The target is the large ribosomal subunit protein uL22, from a PVC group bacterium: MEVQSELKYARISPLKAQPLARRLKGLSVGEALNIVKATRCKSAALIEKTLKAAVADVENNHKLSAEDFRVKSVAIDAGPGLKRFWSRSRGMVRPVRKRTSHVKVILETEQGGKE

The starting binder is a 73-residue minibinder: GPERITFDEFIAELKRRLNGNYSERSFERAKRNIRYFFRKVAPDGILVEHLEDDIEIFMALLDDEDVEAYEDQ

Modelled complex:
């Protein structure tokens, strides 16, 4: 069983978020939360928000314990540059490059504690 | 070799990989955040198998843009 949550248009560079996202793969929900709470940066806060939304879906919509879930993946995709700028006095458009990211967290049920 | 990396060993390895490409201010800020991370996540040290990922997390944090956004608020 999989549950997912997505935060679109997060104001963070995809490159800066990817190492933390990769670190969370395969961890239990509890371990993943502990890591993002202990990593004091904007990317961790945004991943934490997305992770908590997935946890809330597990508990509120599916009536299951988040303790039985692990992080299947945290995907960081580049979002669009949403800035529209014109400076038509010289015929130039100079967009300000403000990167966005889409953060997608997928939780899955643990497949059992096989060794 | 031990299965765990201490805070001091982690800081030494981070410095080695940065090879002088950091400001003192940014590094001291990162060092405080790393100490907090060790206290919360790895009080007995980081597992050696996690060293590469954890180094990459904190190298990414040394980008002044992300840290400046936190401090400017």
């Amino acid at each position: 069983m999989e549950v997912q949550s997505e935060l679109k248009y997060a104001r963070i560079s995809p490159l800066k978020a990817q190492p933390l996202a990769r670190r969370l793969k395969g961890l239990s929900v509890g371990e993943a939360l502990n890591i993002v709470k202990a990593t004091r940066c904007k990317s961790a806060a945004l991943i934490e928000k997305t992770l908590k939304a997935a946890v809330a879906d597990v508990e509120n919509n599916h009536k299951l314990s988040a303790e039985d879930f692990r992080v299947k993946s945290v995907a960081i995709d580049a979002g669009p540059g949403l800035k529209r700028f014109w400076s038509r006095s010289r015929g130039m458009v100079r967009p300000v490059r403000k990167r966005t990211s889409h953060v997608k967290v997928i939780l899955e049920t643990e497949q059992g504690g096989k060794e | 070799g031990p299965e765990r990396i201490t805070f001091d060993e982690f800081i030494a390895e981070l410095k080695r990989r940065l090879n002088g490409n950091y400001s003192e201010r940014s590094f001291e800020r990162a060092k405080r955040n790393i100490r907090y991370f060790f206290r919360k996540v790895a009080p007995d040290g980081i597992l050696v198998e996690h060293l590469e990922d954890d180094i990459e997390i904190f190298m990414a944090l040394l980008d002044d843009e992300d840290v400046e956004a936190y401090e400017d608020q």

The site is a positively charged, largely helical patch of the target. K16, R22, R23 and the loop residue R40 supply charge, while P19, L20, I35, A38 and C41 offer nonpolar surface. The binder lays its second helix over target N34 to R40, and its third across P19 to R23 and on to C41. Every structure and outcome here is computed, and none is measured.

We begin with K40Y/I57N. Binder K40 rests on target A38 and makes a backbone hydrogen bond to N34, while binder I57 covers target P19 and L20. The result is predicted to bind far worse than the starting design, our baseline. No reliable pose emerges, but a polar asparagine plausibly suits that nonpolar patch poorly.

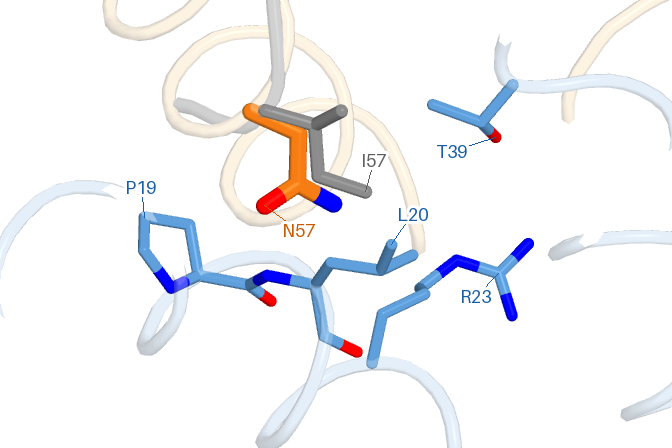
I57N laid onto the earlier pose near target P19, L20, R23 and T39, with the old side chain gray, the new one orange and the target blue. Only one of the repeated predictions is pictured each time, with dashes for its possible hydrogen bonds; the text goes by what most predictions agree on, which may be fewer bonds.

Next comes S23D/N33E. Binder S23 sits in a loop with no lasting contact, and N33, on the second helix, just grazes target R40. The modelled interaction gets stronger, and this becomes the baseline. E33 now lies against R40 and forms a salt bridge, the likeliest source of the gain, since D23 stays off the target. Binder F37, A60 and D66 also pick up target T39, K16 and I12, respectively.

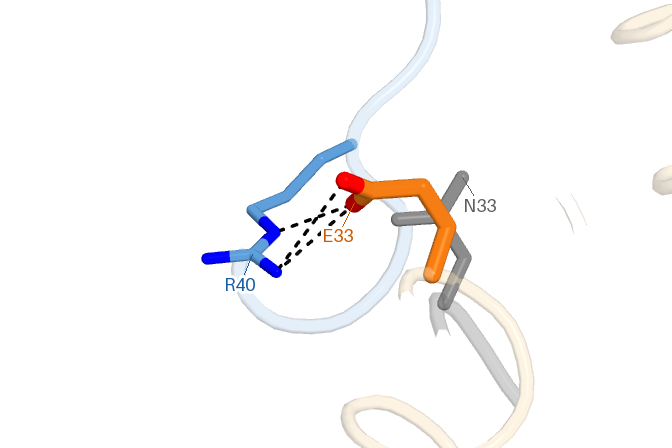
N33E beside target R40.

Now take I57V/D66E. Binder I57 covers target P19 and L20; D66 touches I12, pairs with K16 and shares a backbone hydrogen bond with R99. This pair is predicted to bind worse, so the baseline stays. V57 keeps both partners, though with less bulk, while E66 only brushes target K42 and K98. The lost contacts at 66 may explain the drop.

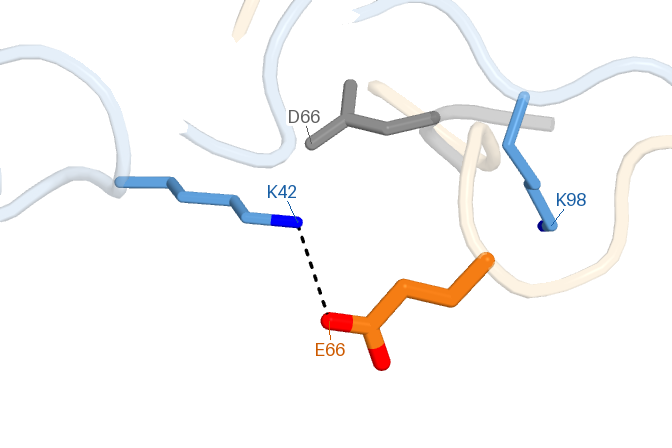
D66E near target K42 and K98, with the old binder laid onto the new pose.

In K40L/V41L/E56Y, binder K40 starts on target A38 and V41 on I35, while E56 lies over P19 and pairs with R22. Predicted binding is much weaker. The complex cannot be placed with confidence; a lost salt bridge and crowding near I35 are both candidates.

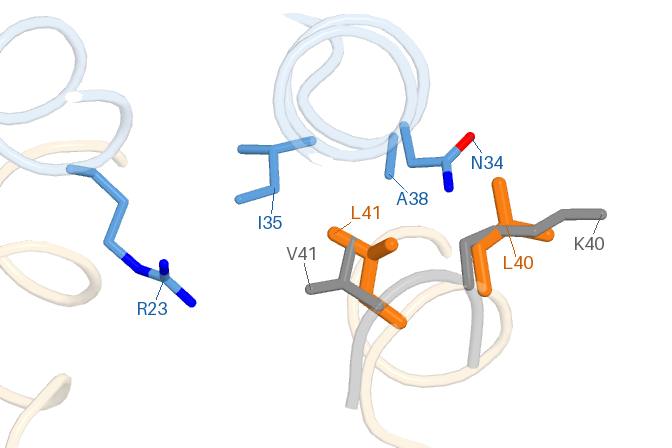
V41L and K40L with target R23, N34, I35 and A38.

D53R/D66S/E68D alters the third helix. Binder D53 pairs with target R22, D66 with K16, and E68 with R99, alongside a backbone hydrogen bond to R97. The modelled interaction weakens. The pose shifts, these salt bridges disappear, and binder H50 lets go of target R23. R53 sits close to that same arginine, where like charges probably repel.

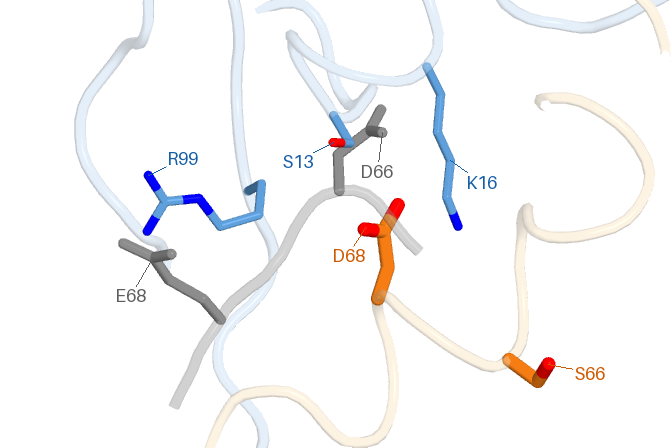
D66S and E68D near target S13, K16 and R99, with the old binder laid onto the new pose.

With D54K/E56F, we change the binder's salt-bridge partners for target R23 and R22. The design is predicted to bind far worse. There is no dependable pose to inspect, but removing acids and adding a lysine opposite arginines is a likely cause.

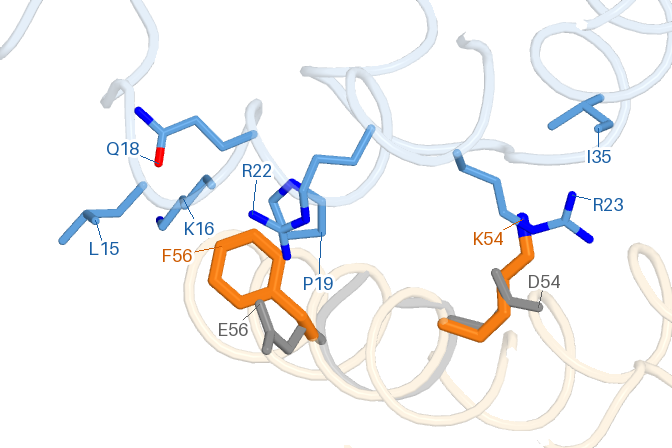
E56F and D54K laid onto the earlier pose near target P19, R22 and R23.

The next step, D53W/E56V, replaces the binder acids that share target R22. Again the modelled interaction is much weaker, and the placement is uncertain. Neither hydrophobic side chain can balance the arginine's charge, which may be why.

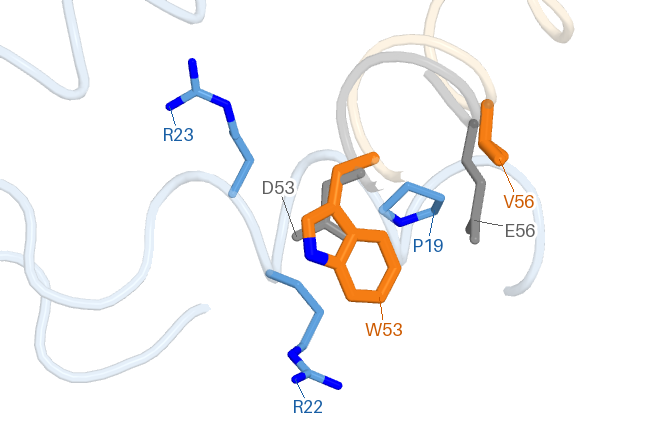
D53W and E56V with target P19, R22 and R23.

Consider L14M/L61M/E65F. Binder L14, on the first helix, is off the interface; L61 meets target C41, and E65 skims K16. This combination is predicted to bind better and becomes the baseline. M61 keeps C41, while M14 and F65 make no consistent target contact. The pose shifts: binder D64 gains a salt bridge to target K16 and D54 settles against R23, while F37 leaves T39 and D66 no longer rests on I12 and K16. The rearrangement may help, but no single mutation can take the credit.

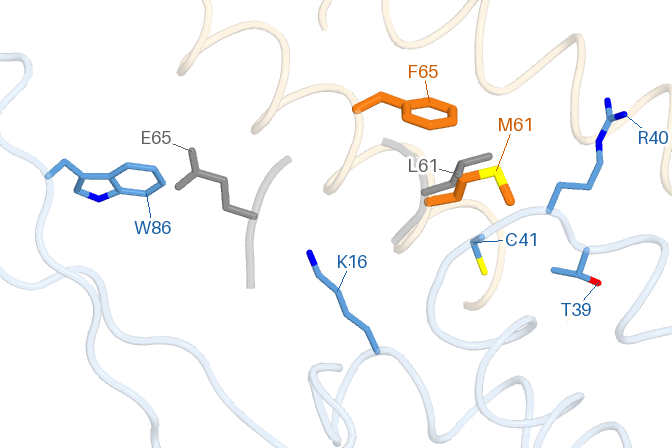
L61M and E65F with target K16, T39, R40, C41 and W86.

From there we try E33Q/M61W, where binder E33 pairs with target R40 and M61 touches C41. The modelled interaction weakens sharply, and the baseline holds. Neutral Q33 hardly reaches R40. W61 still meets C41, but binder D63 and D64 lose their salt bridges to target K16, perhaps because the larger ring displaces the helix.

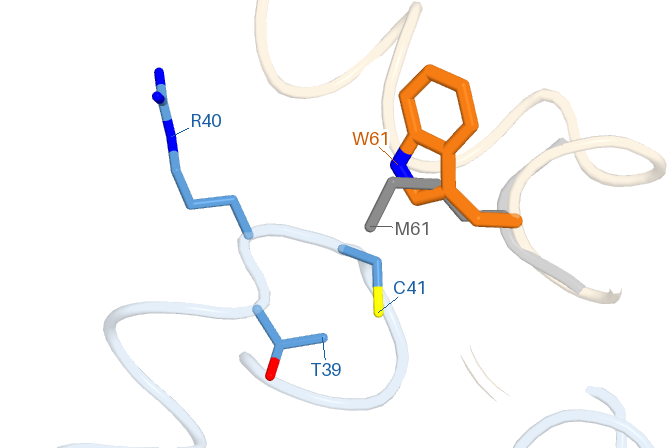
M61W beside target T39, R40 and C41.

In F37S/D63E, binder F37 starts against target A38, and D63 is paired with K16. Binding is predicted to be far worse. No pose is trustworthy, though I suspect the missing ring, since serine offers little nonpolar surface and glutamate at least preserves the charge.

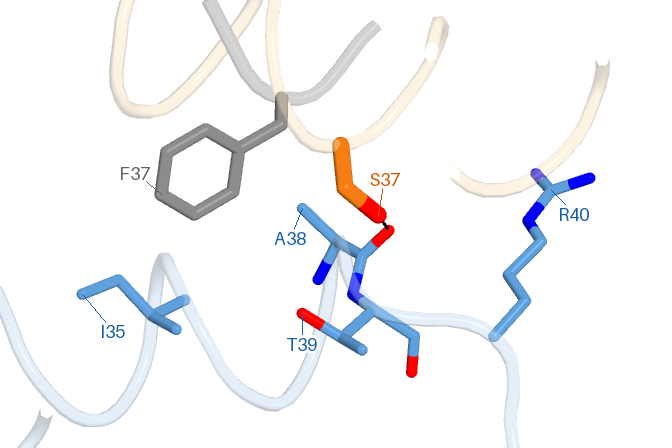
F37S near target I35, A38, T39 and R40.

E33K/F37L/D53I changes the binder's partners for target R40, A38 and R22, in that order. The modelled interaction gets much weaker, leaving no settled arrangement. Losing acids and offering R40 a lysine could account for it, so we learn little about L37 itself.

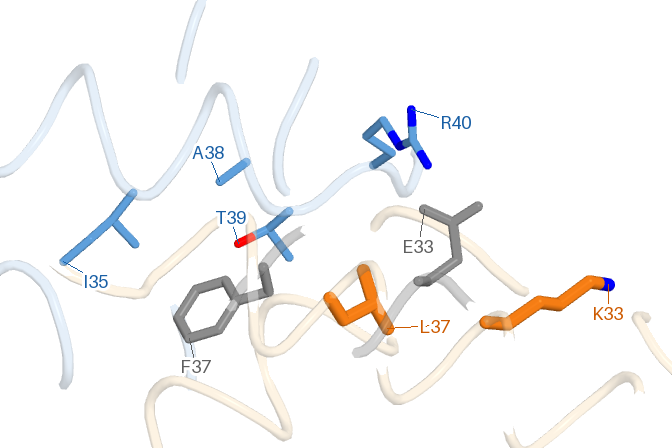
F37L and E33K laid onto the earlier pose near target I35, A38, T39 and R40.

Then comes I57L/D63F, with binder I57 on target P19 and L20, and D63 bridging to K16. This variant is predicted to bind much worse. L57 keeps L20 but trades P19 for T39, and F63 finds no stable partner. Side-chain shape may matter at 57, although the lost salt bridge could be enough.

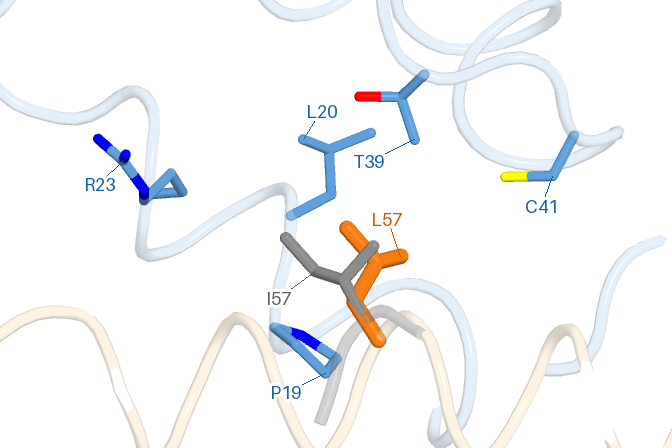
I57L among target P19, L20, R23, T39 and C41.

For Y36F/H50Q, binder Y36 lies across target A38 and R40, and H50 hydrogen-bonds to R23. The modelled interaction is weaker. Both replacements keep those contacts, which leaves the decline unexplained.

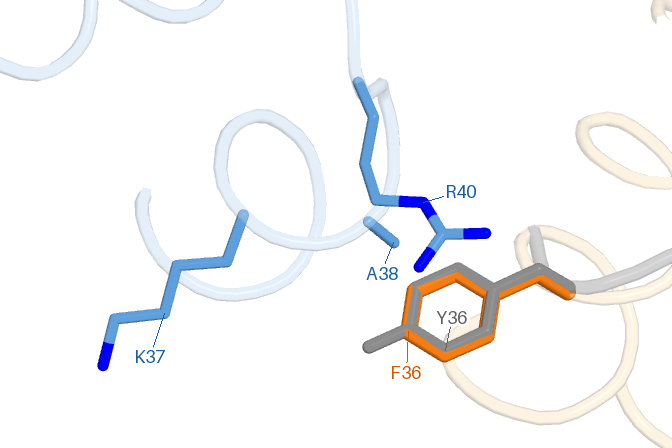
Y36F beside target K37, A38 and R40.

In D53E/E71M, binder D53 pairs with target R22, while E71 has no regular partner. The pair is predicted to bind worse. E53 touches R22 and R23 without a salt bridge, M71 stays clear, and binder D63 loses target K16. Reach may matter as well as charge at 53.

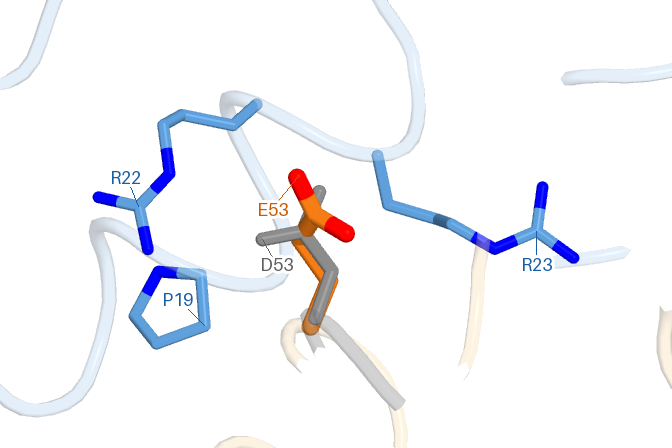
D53E with target P19, R22 and R23.

D53P/E71L revisits the same positions, the R22 partner and the unengaged glutamate. Predicted binding weakens here too. P53 touches target R23 and L71 finds L15, but binder D63 and D64 lose their bridges to K16. Proline removes the charge and may also distort the helix.

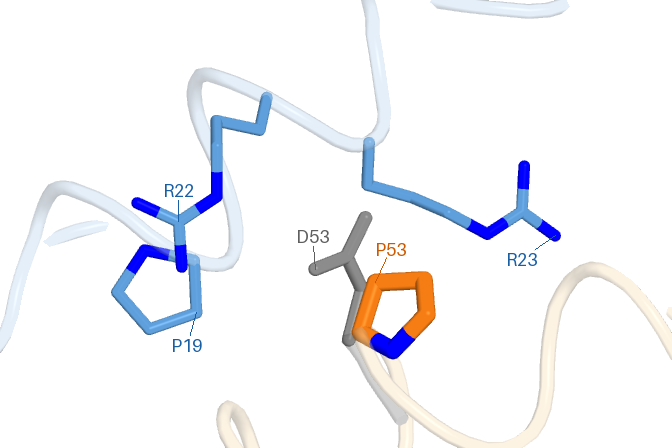
D53P with target P19, R22 and R23.

Now E33R/E56D, where binder E33 pairs with target R40, and E56 with R22 while covering P19. The design is predicted to bind far worse. D56 keeps both contacts. R33 hydrogen-bonds to the backbone of R40 but brings positive charges together, making it the stronger suspect.

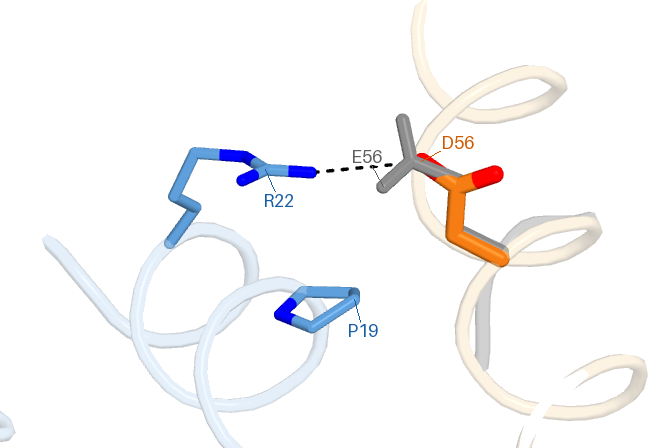
E56D beside target P19 and R22.

With E33D/F37I, we alter the binder's salt bridge to target R40 and its ring on A38. The modelled interaction falls off steeply, and no convincing pose remains. Aspartate may be too short, or isoleucine a poor stand-in for the ring.

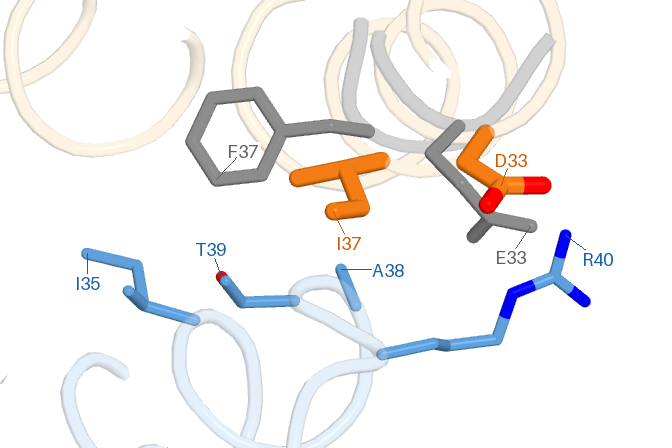
F37I and E33D laid onto the earlier pose near target I35, A38, T39 and R40.

In D54E/E56R, binder D54 starts paired with target R23, and E56 with R22. This is predicted to bind much worse. E54 keeps its salt bridge, whereas R56 retains P19 but loses R22, so the charge reversal is the likelier cause.

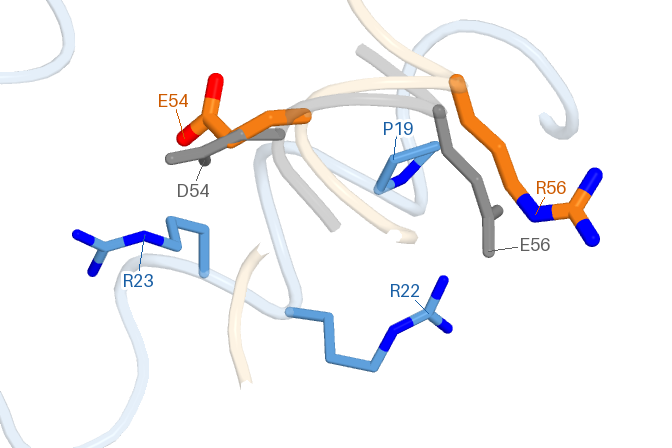
E56R and D54E with target P19, R22 and R23.

The best design overall carries S23D/N33E and L14M/L61M/E65F. It has a confidently modelled interface and is predicted to bind far better than the start: GPERITFDEFIAEMKRRLNGNYDERSFERAKREIRYFFRKVAPDGILVEHLEDDIEIFMAMLDDFDVEAYEDQ

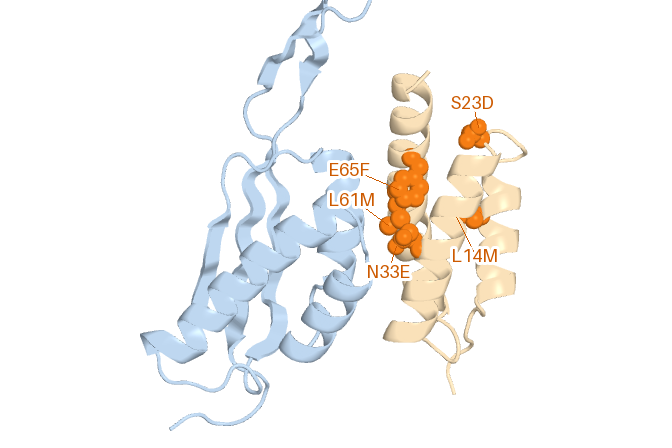
The final complex, with the target pale blue, the binder pale orange and the side chains that differ from the start as orange spheres.

So what does this target want? Because the mutations come in groups, each preference is an inference. The predictions favor acids facing its positive charges: binder E33 for target R40, D53 and E56 for R22, D54 for R23, and D63 and D64 for K16. Between them, they favor close-fitting nonpolar contacts: binder Y36 and F37 on target A38, V41 on I35, I57 over P19 and L20, and a flexible methionine at 61 against C41. Binder K40 and H50 add hydrogen bonds to target N34 and R23.

The predictions argue against positive or neutral replacements for those acids, a polar residue at 57, tryptophan at 61 and losing the ring at 37. Even swapping aspartate and glutamate calls for care, since the modelled salt bridges seem to depend on length as well as charge.